The target is a plastocyanin/azurin family copper-binding protein from Aliamphritea.

Target sequence: MPGKTELSKQVVNNQLPDISRRNWLFRVMQLGGALALPVPLVSLAAQQYKVSIQSFAFVPAQLKVAPGDQITWFNEDIVPHTATAKDHSWDTGIIEPGQQVTVQIPAGAGAEYYCLYHPMMLGSIS

Starting minibinder sequence: SRALEIRMEGFNAVMKAAQDYAKAGGLSLSELSQFAEWANALFVDQELTLDDVRKKMEDAGFKKESVDFLMKQMKKQMKKVLKALQ

A model of the two together, with the target as the first chain:
Amino acid sequence: MPGKTELSKQVVNNQLPDISRRNWLFRVMQLGGALALPVPLVSLAAQQYKVSIQSFAFVPAQLKVAPGDQITWFNEDIVPHTATAKDHSWDTGIIEPGQQVTVQIPAGAGAEYYCLYHPMMLGSIS
Amino acid sequence: SRALEIRMEGFNAVMKAAQDYAKAGGLSLSELSQFAEWANALFVDQELTLDDVRKKMEDAGFKKESVDFLMKQMKKQMKKVLKALQ
């Protein structure tokens, strides 16, 4: 289930061995005990997030993701947009009105991004 | 910061109204994109005044009706932003 947005799978970043932001899913022993499970070097499954582009804004403007997670930008405006990392490590390319583009986030620290056509549109991934 | 969030909300609300107006034929897509730059400078960056944005629209050749509509929207949202920042 989402703790957040709905629809399909979602989740925040995963980091070895940091469980501070994920004190939810712990493997419960058959006797009802709660145990912290080690987070593997590679997430059990890449998480998928959705960002809406509407009213010349990224919604949400700030997202916490882990390397290997996927983000889908959906353009709800009537003009084209992009989501382009300021450090050039990733770029959706042109997202036409009503279209969507999915990007798998490369390894690294969170990055600021913007729209190439409208540089005032700012977002961040951490 | 919370103040920045309030100003961004004002910008987004104006841009929703501007986009709806463009869908109804009140602005070209080029004008919508130009206006976004000036509205951001007004609400978010605080680099322009309302009078500055009016002049930019007039200098860019926006129709008087469109200028009046967009000014009304910006004034409405700026009032809300200022009240929320109190």

All structures and effects on binding described here are computed predictions, and none has been measured.

The first variant carries Gln19→Lys, in helix 1 of the binder. Gln19 packs against the target's loop residues Asp77 and Ile78, and hydrogen-bonds to Asp77 and to the Ile78 backbone. The predicted result is a large regression from the starting design, which is retained. The variant has no reliable bound pose. Although lysine might seem a natural partner for aspartate, the site probably depends on the glutamine amide, which can both donate and accept hydrogen bonds.

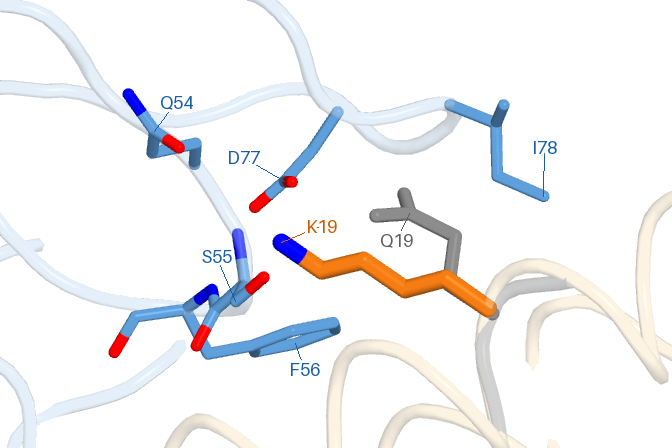
Gln19→Lys overlaid on the earlier pose near target Asp77 and Ile78, with the old side chain gray, the new one orange and target residues blue. Only one of the repeated predictions is pictured each time, with dashes for its possible hydrogen bonds; the description keeps to bonds found in a majority of the models.

Phe11→Trp and Lys23→Gln come together in helix 1, where Phe11 rests on the target's Phe56 and Lys23 on its Ile78. The predicted outcome is a loss of affinity, and neither is kept. Trp11 still meets Phe56 and also reaches the target's Met120, while Gln23 stays on Ile78. The contacts do not explain the loss, but they show that touching more of the target is no guarantee of improvement.

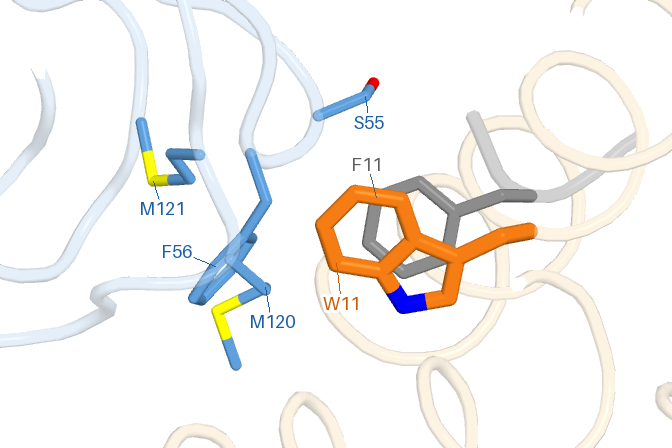
Phe11→Trp beside target Phe56 and Met120.

The next variant pairs Gln19→Phe with Ser33→Leu. Gln19 bonds to the target's Asp77 and Ile78, and Ser33, in helix 2, hydrogen-bonds to the target's His118. Predicted binding drops sharply, so the starting design stands. No dependable complex emerges. Neither new side chain can form the old hydrogen bonds, a plausible cause, though the blame cannot be divided between them.

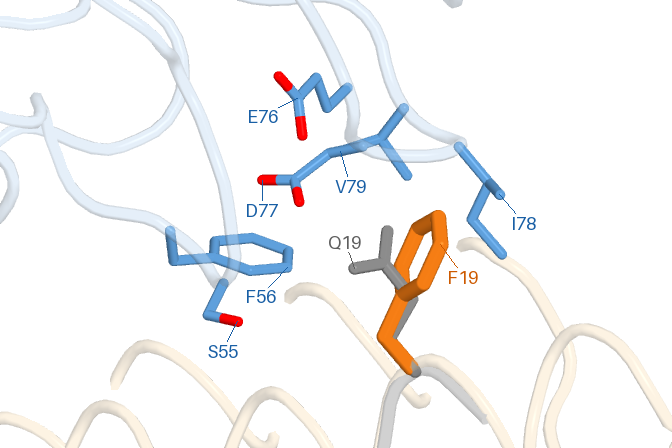
Gln19→Phe overlaid on the earlier pose near target Phe56, Asp77 and Ile78.

Gln19→Arg replaces the same amide, while Ala36→Phe enlarges a helix 2 residue that lies against the target's Phe56. The pair is predicted to weaken binding greatly and is discarded. The binder's placement becomes uncertain. Arginine may share lysine's difficulty at position 19, and a ring in place of the alanine methyl group may crowd Phe56.

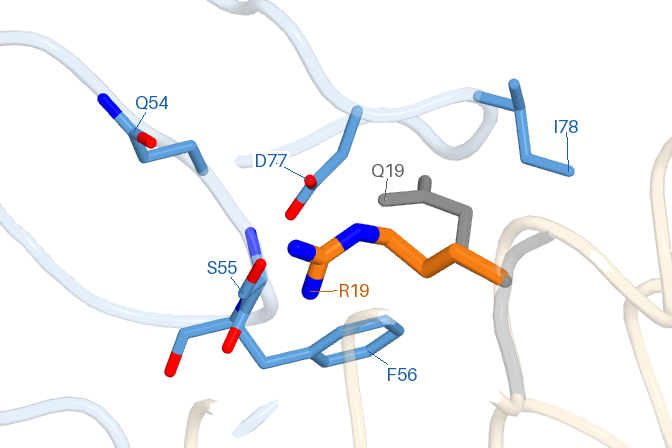
Gln19→Arg overlaid on the earlier pose near target Asp77 and Ile78.

Gly10→Ala alters a helix 1 position that makes no consistent contact with the target. The computed result is essentially level with the best design so far, and the mutation is not adopted. Ala10 likewise stays clear of the target, and the binder's Met15 loses its contact with the target's Ser55. Alanine generally suits a helix better than glycine does, but no benefit shows here.

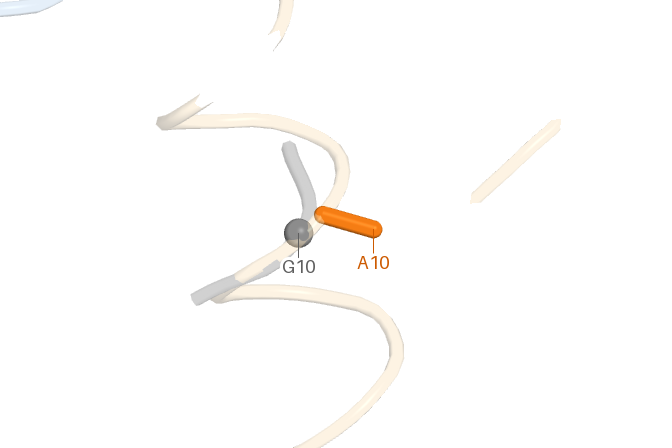
Gly10→Ala, with no target residue close enough to be drawn.

Asn12→Arg is combined with Leu32→Met. Asn12, in helix 1, only grazes the target's Ser55, Phe56 and Ala57, whereas Leu32, in helix 2, packs against Phe56 and Ile78. The prediction is little change in affinity, and the starting design remains. Arg12 settles against Ser55 and the strand residue Ala57, and Met32 keeps both of leucine's partners. Both positions seem to tolerate a long, flexible side chain, unless opposing effects cancel.

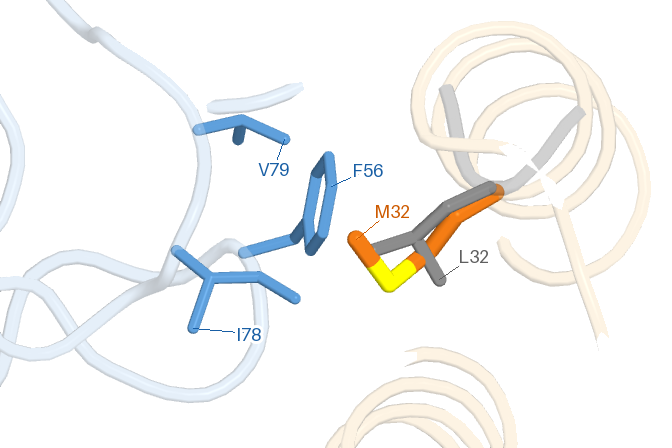
Leu32→Met beside target Phe56, Ile78 and Val79.

Met15→Gln changes a helix 1 side chain that lies across the target's Ser55 and Phe56. Binding goes down in the prediction, and methionine is retained. Gln15 touches the same residues, so the difference is probably chemical: a polar amide is costlier to remove from water than a thioether, and makes a poorer cover for an aromatic ring.

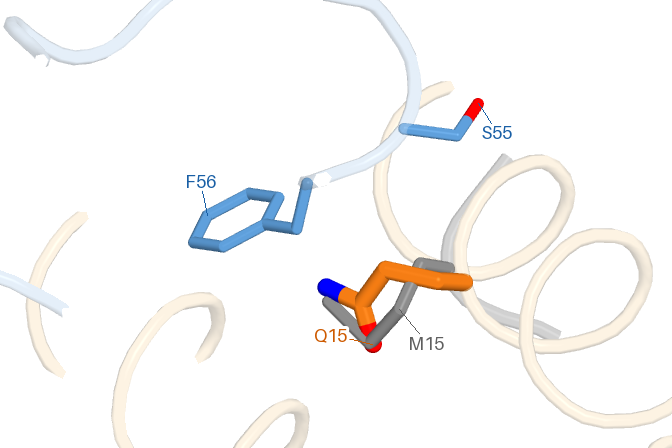
Met15→Gln beside target Ser55 and Phe56.

Gln19→Glu and Lys23→Arg alter the residue bonded to the target's Asp77 and its neighbor one turn along, which also touches Ile78. The calculation points to weaker binding, and the pair is set aside. Glu19 preserves the packing and the bond to the Ile78 backbone, but loses the bond to Asp77 and puts a negative charge beside it. Arg23 stays on Ile78 and hydrogen-bonds to the backbone of the target's Glu76. Glutamate's resemblance to glutamine may preserve the pose, with charge repulsion the likely cost.

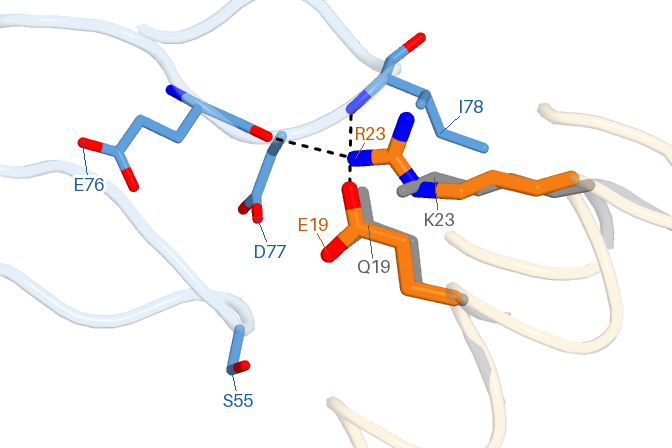
Gln19→Glu and Lys23→Arg near target Glu76, Asp77 and Ile78.

Leu29→Ala and Asn40→Trp both lie in helix 2. Leu29 covers the target's Ile78 and Val79, and Asn40 touches its Met120. The variant is a predicted step back from the best design so far and is dropped. Ala29 only brushes Val79, while Trp40 remains on Met120. Lost hydrophobic packing at position 29 is a reasonable explanation, although the tryptophan may contribute.

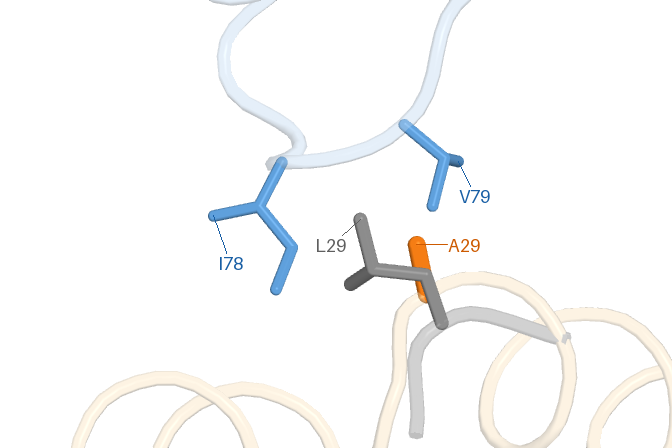
Leu29→Ala beside target Ile78 and Val79.

Gln19→Leu is joined by Leu29→Arg. Both original residues touch the target's Ile78, with Gln19 also engaging Asp77 and Leu29 also engaging Val79. A large loss of affinity is predicted, and neither mutation is kept. The modelled binder finds no trustworthy position. The changes put a hydrocarbon where hydrogen bonds were and a charge against a nonpolar patch, and either mismatch could be responsible.

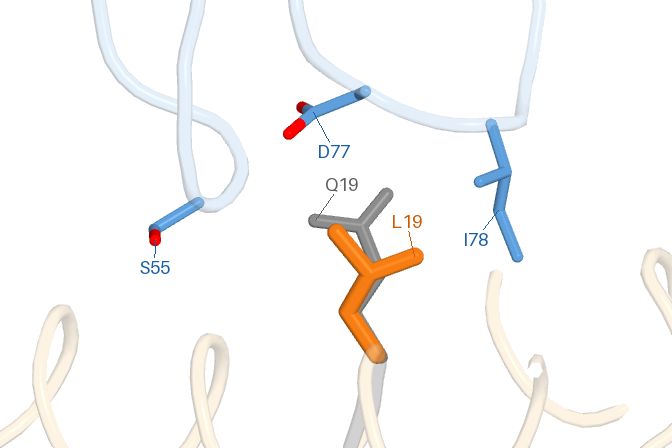
Gln19→Leu overlaid on the earlier pose near target Asp77 and Ile78.

Gln19→Trp and Ala36→Thr replace the partner of the target's Asp77 and Ile78 and the small residue against its Phe56. Expected binding falls steeply, leaving the starting design in place. There is no convincing pose to inspect. An indole is unlikely to reproduce the amide's hydrogen bonds, and because position 19 is sensitive on its own, the result says little about threonine at 36.

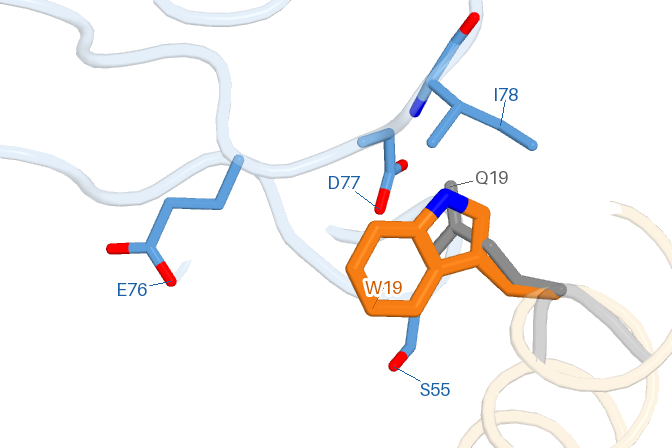
Gln19→Trp overlaid on the earlier pose near target Asp77 and Ile78.

Phe11→Glu and Ala36→Leu change residues that approach the target's Phe56 from different helices. Together they are predicted to weaken binding severely, and both are rejected. The complex is no longer well defined. Glutamate brings a charge to a nonpolar contact and leucine may be too bulky for the alanine's space, so either could disturb the fit around Phe56.

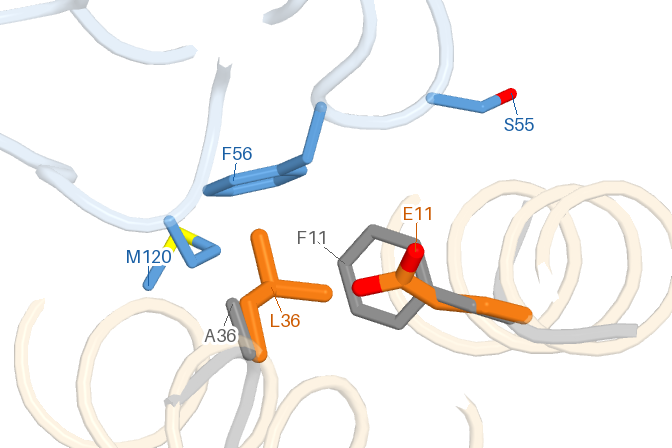
Phe11→Glu and Ala36→Leu overlaid on the earlier pose near target Phe56 and Met120.

Leu32→Ala accompanies Asn40→Lys. Leu32 spans the target's Phe56 and Ile78, and Asn40 rests on its Met120. By prediction, this variant falls far behind the best design so far and is not retained. It yields no reliable binding arrangement. Since methionine appears acceptable at position 32, alanine may simply leave a hole between the hydrophobic partners, but a penalty from Lys40 cannot be excluded.

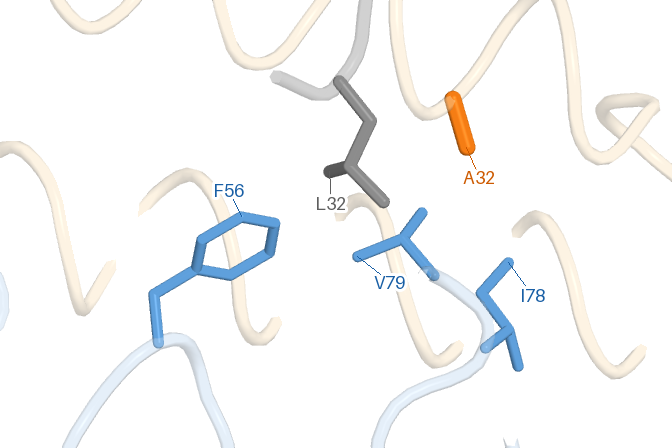
Leu32→Ala near target Phe56, Ile78 and Val79.

Met15→Arg and Ala22→Phe both enlarge helix 1 side chains. Met15 packs against the target's Ser55 and Phe56, while Ala22 lies just within reach of Ile78. The computed outcome is a major loss of affinity, so both are discarded. Where the binder sits is unresolved. A penalty for arginine would agree with the glutamine result, suggesting that position 15 prefers a nonpolar group, and Phe22 may also lack room.

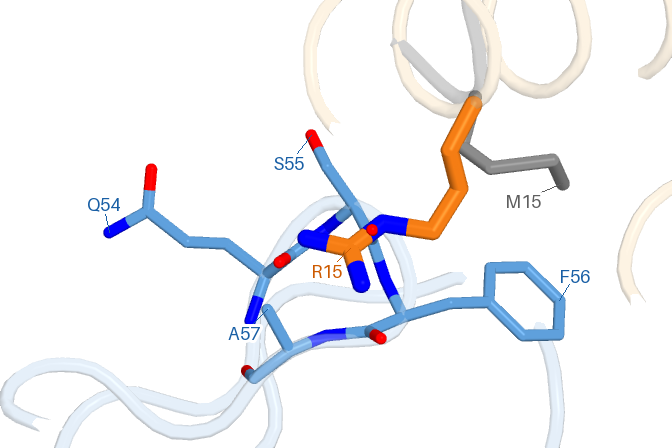
Met15→Arg overlaid on the earlier pose near target Ser55 and Phe56.

Leu4→Asn is paired with Lys23→Arg in helix 1. Leu4 has no lasting contact with the target, and Lys23 lies on its Ile78. Predicted binding goes up, and this variant becomes the best design so far. Asn4 remains away from the interface, and Arg23 packs on Ile78 without the Glu76 bond seen earlier. The contacts offer no explanation, and neither mutation can take sole credit. The result does support Glu19 as the liability in the previous Arg23 variant.

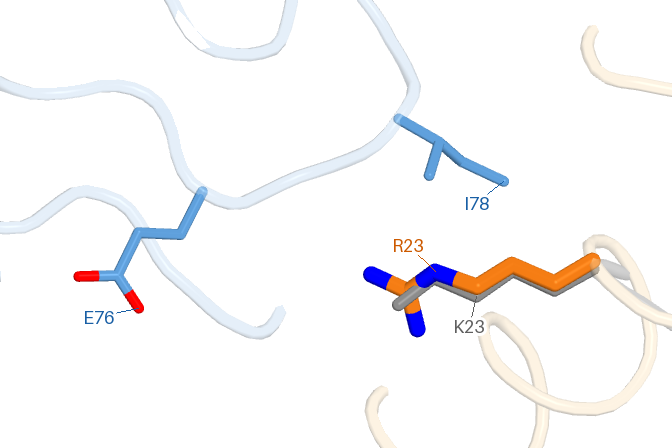
Lys23→Arg beside target Glu76 and Ile78.

On this new background, Gly25→Asn changes a binder loop residue with no regular target contact, and Leu29→Ala shortens the side chain covering the target's Ile78 and Val79. The pair is predicted to weaken binding and is not carried forward. Asn25 gains no steady partner, and Ala29 only skims Ile78 and Val79. Both Ala29 variants lose ground, which suggests that leucine's reach matters, although replacing a loop glycine can carry its own cost.

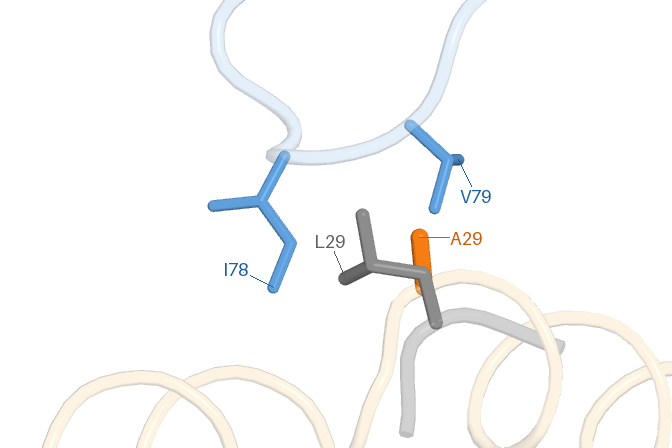
Leu29→Ala next to target Ile78 and Val79.

Asn40→His is made alone, at the helix 2 position touching the target's Met120. It is a predicted improvement on the best design so far and is kept. His40 packs against Met120. Elsewhere, the binder's Asn12 gains a backbone hydrogen bond with the target's Ser55, and Gln19 gains contact with Phe56. A compact polar ring may suit the methionine and seat the binder slightly differently. Tryptophan and lysine may fit less well, but each was tried only alongside another mutation.

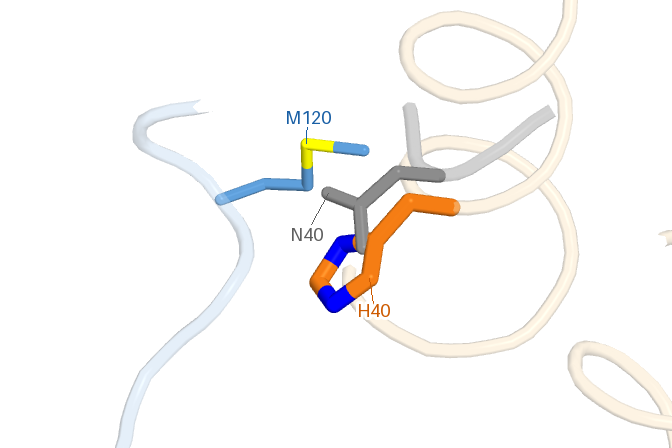
Asn40→His beside target Met120.

Gly10→Ala returns together with Asn12→Lys. Gly10 has no steady target contact, while Asn12 now packs against the target's Ser55 and shares a backbone hydrogen bond with it. The predicted outcome is a gain of affinity, and both mutations are kept. Ala10 stays off the interface, and Lys12 preserves the Ser55 interactions while extending to Ala57. That reach may help, since Ala10 alone was neutral earlier. However, Arg12 also reached Ala57 in a variant with no gain, and the background has changed, so the credit remains uncertain.

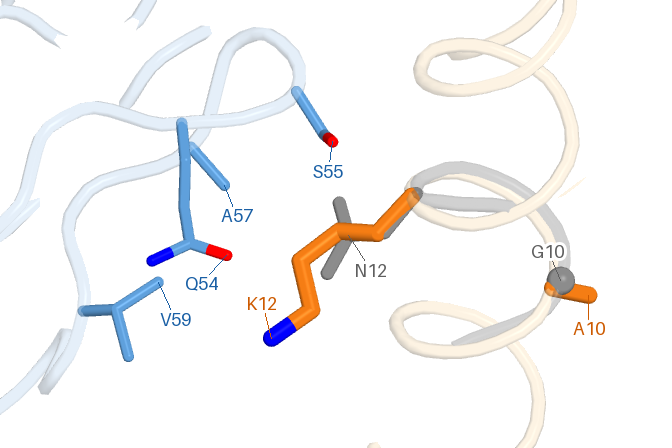
Asn12→Lys and Gly10→Ala near target Ser55, Ala57 and Val59.

This variant is the best overall. It carries Leu4→Asn, Gly10→Ala, Asn12→Lys, Lys23→Arg and Asn40→His, and is predicted to bind far better than the starting design. Its interface is modelled with confidence, and His40 now also hydrogen-bonds to the backbone of the target's Met120.

Final sequence: SRANEIRMEAFKAVMKAAQDYARAGGLSLSELSQFAEWAHALFVDQELTLDDVRKKMEDAGFKKESVDFLMKQMKKQMKKVLKALQ

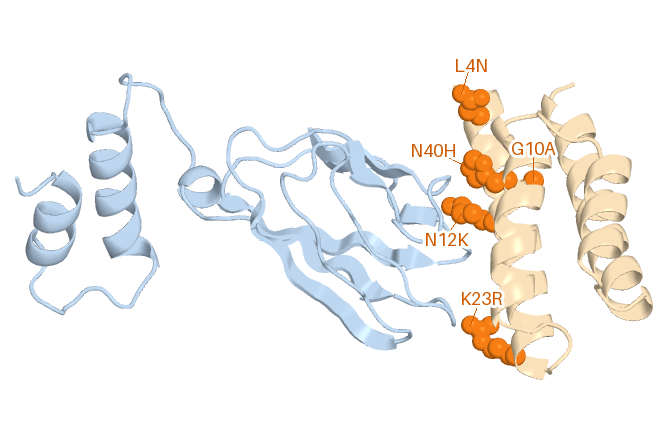
The final complex, with the target pale blue, the binder pale orange and the side chains that differ from the start shown as orange spheres.

Against this target, the predictions favor nonpolar cover for the loop residues Phe56, Ile78 and Val79, with a precisely matched polar group beside it. That group is the binder's Gln19, whose neutral amide bonds to Asp77 and the Ile78 backbone. Every variant replacing it fares worse, although only lysine is tested alone. The favored cover consists of the binder's Phe11, Met15 and a small Ala36 around Phe56, leucine or perhaps methionine at 32 between Phe56 and Ile78, and Leu29 over Ile78 and Val79.

Around this core, the predictions favor His40 against the target's Met120, with Glu37 packing alongside and Ser33 bonded to the target's His118. Long basic side chains are accommodated at binder position 12, by Ser55 and Ala57, and at 23, by Ile78. They argue against a negative charge beside Asp77 and a polar residue at 15. With less certainty, because those mutations come in pairs, they also discourage charge at 11 or 29, trimming Leu29 or Leu32, and adding bulk at 22 or 36.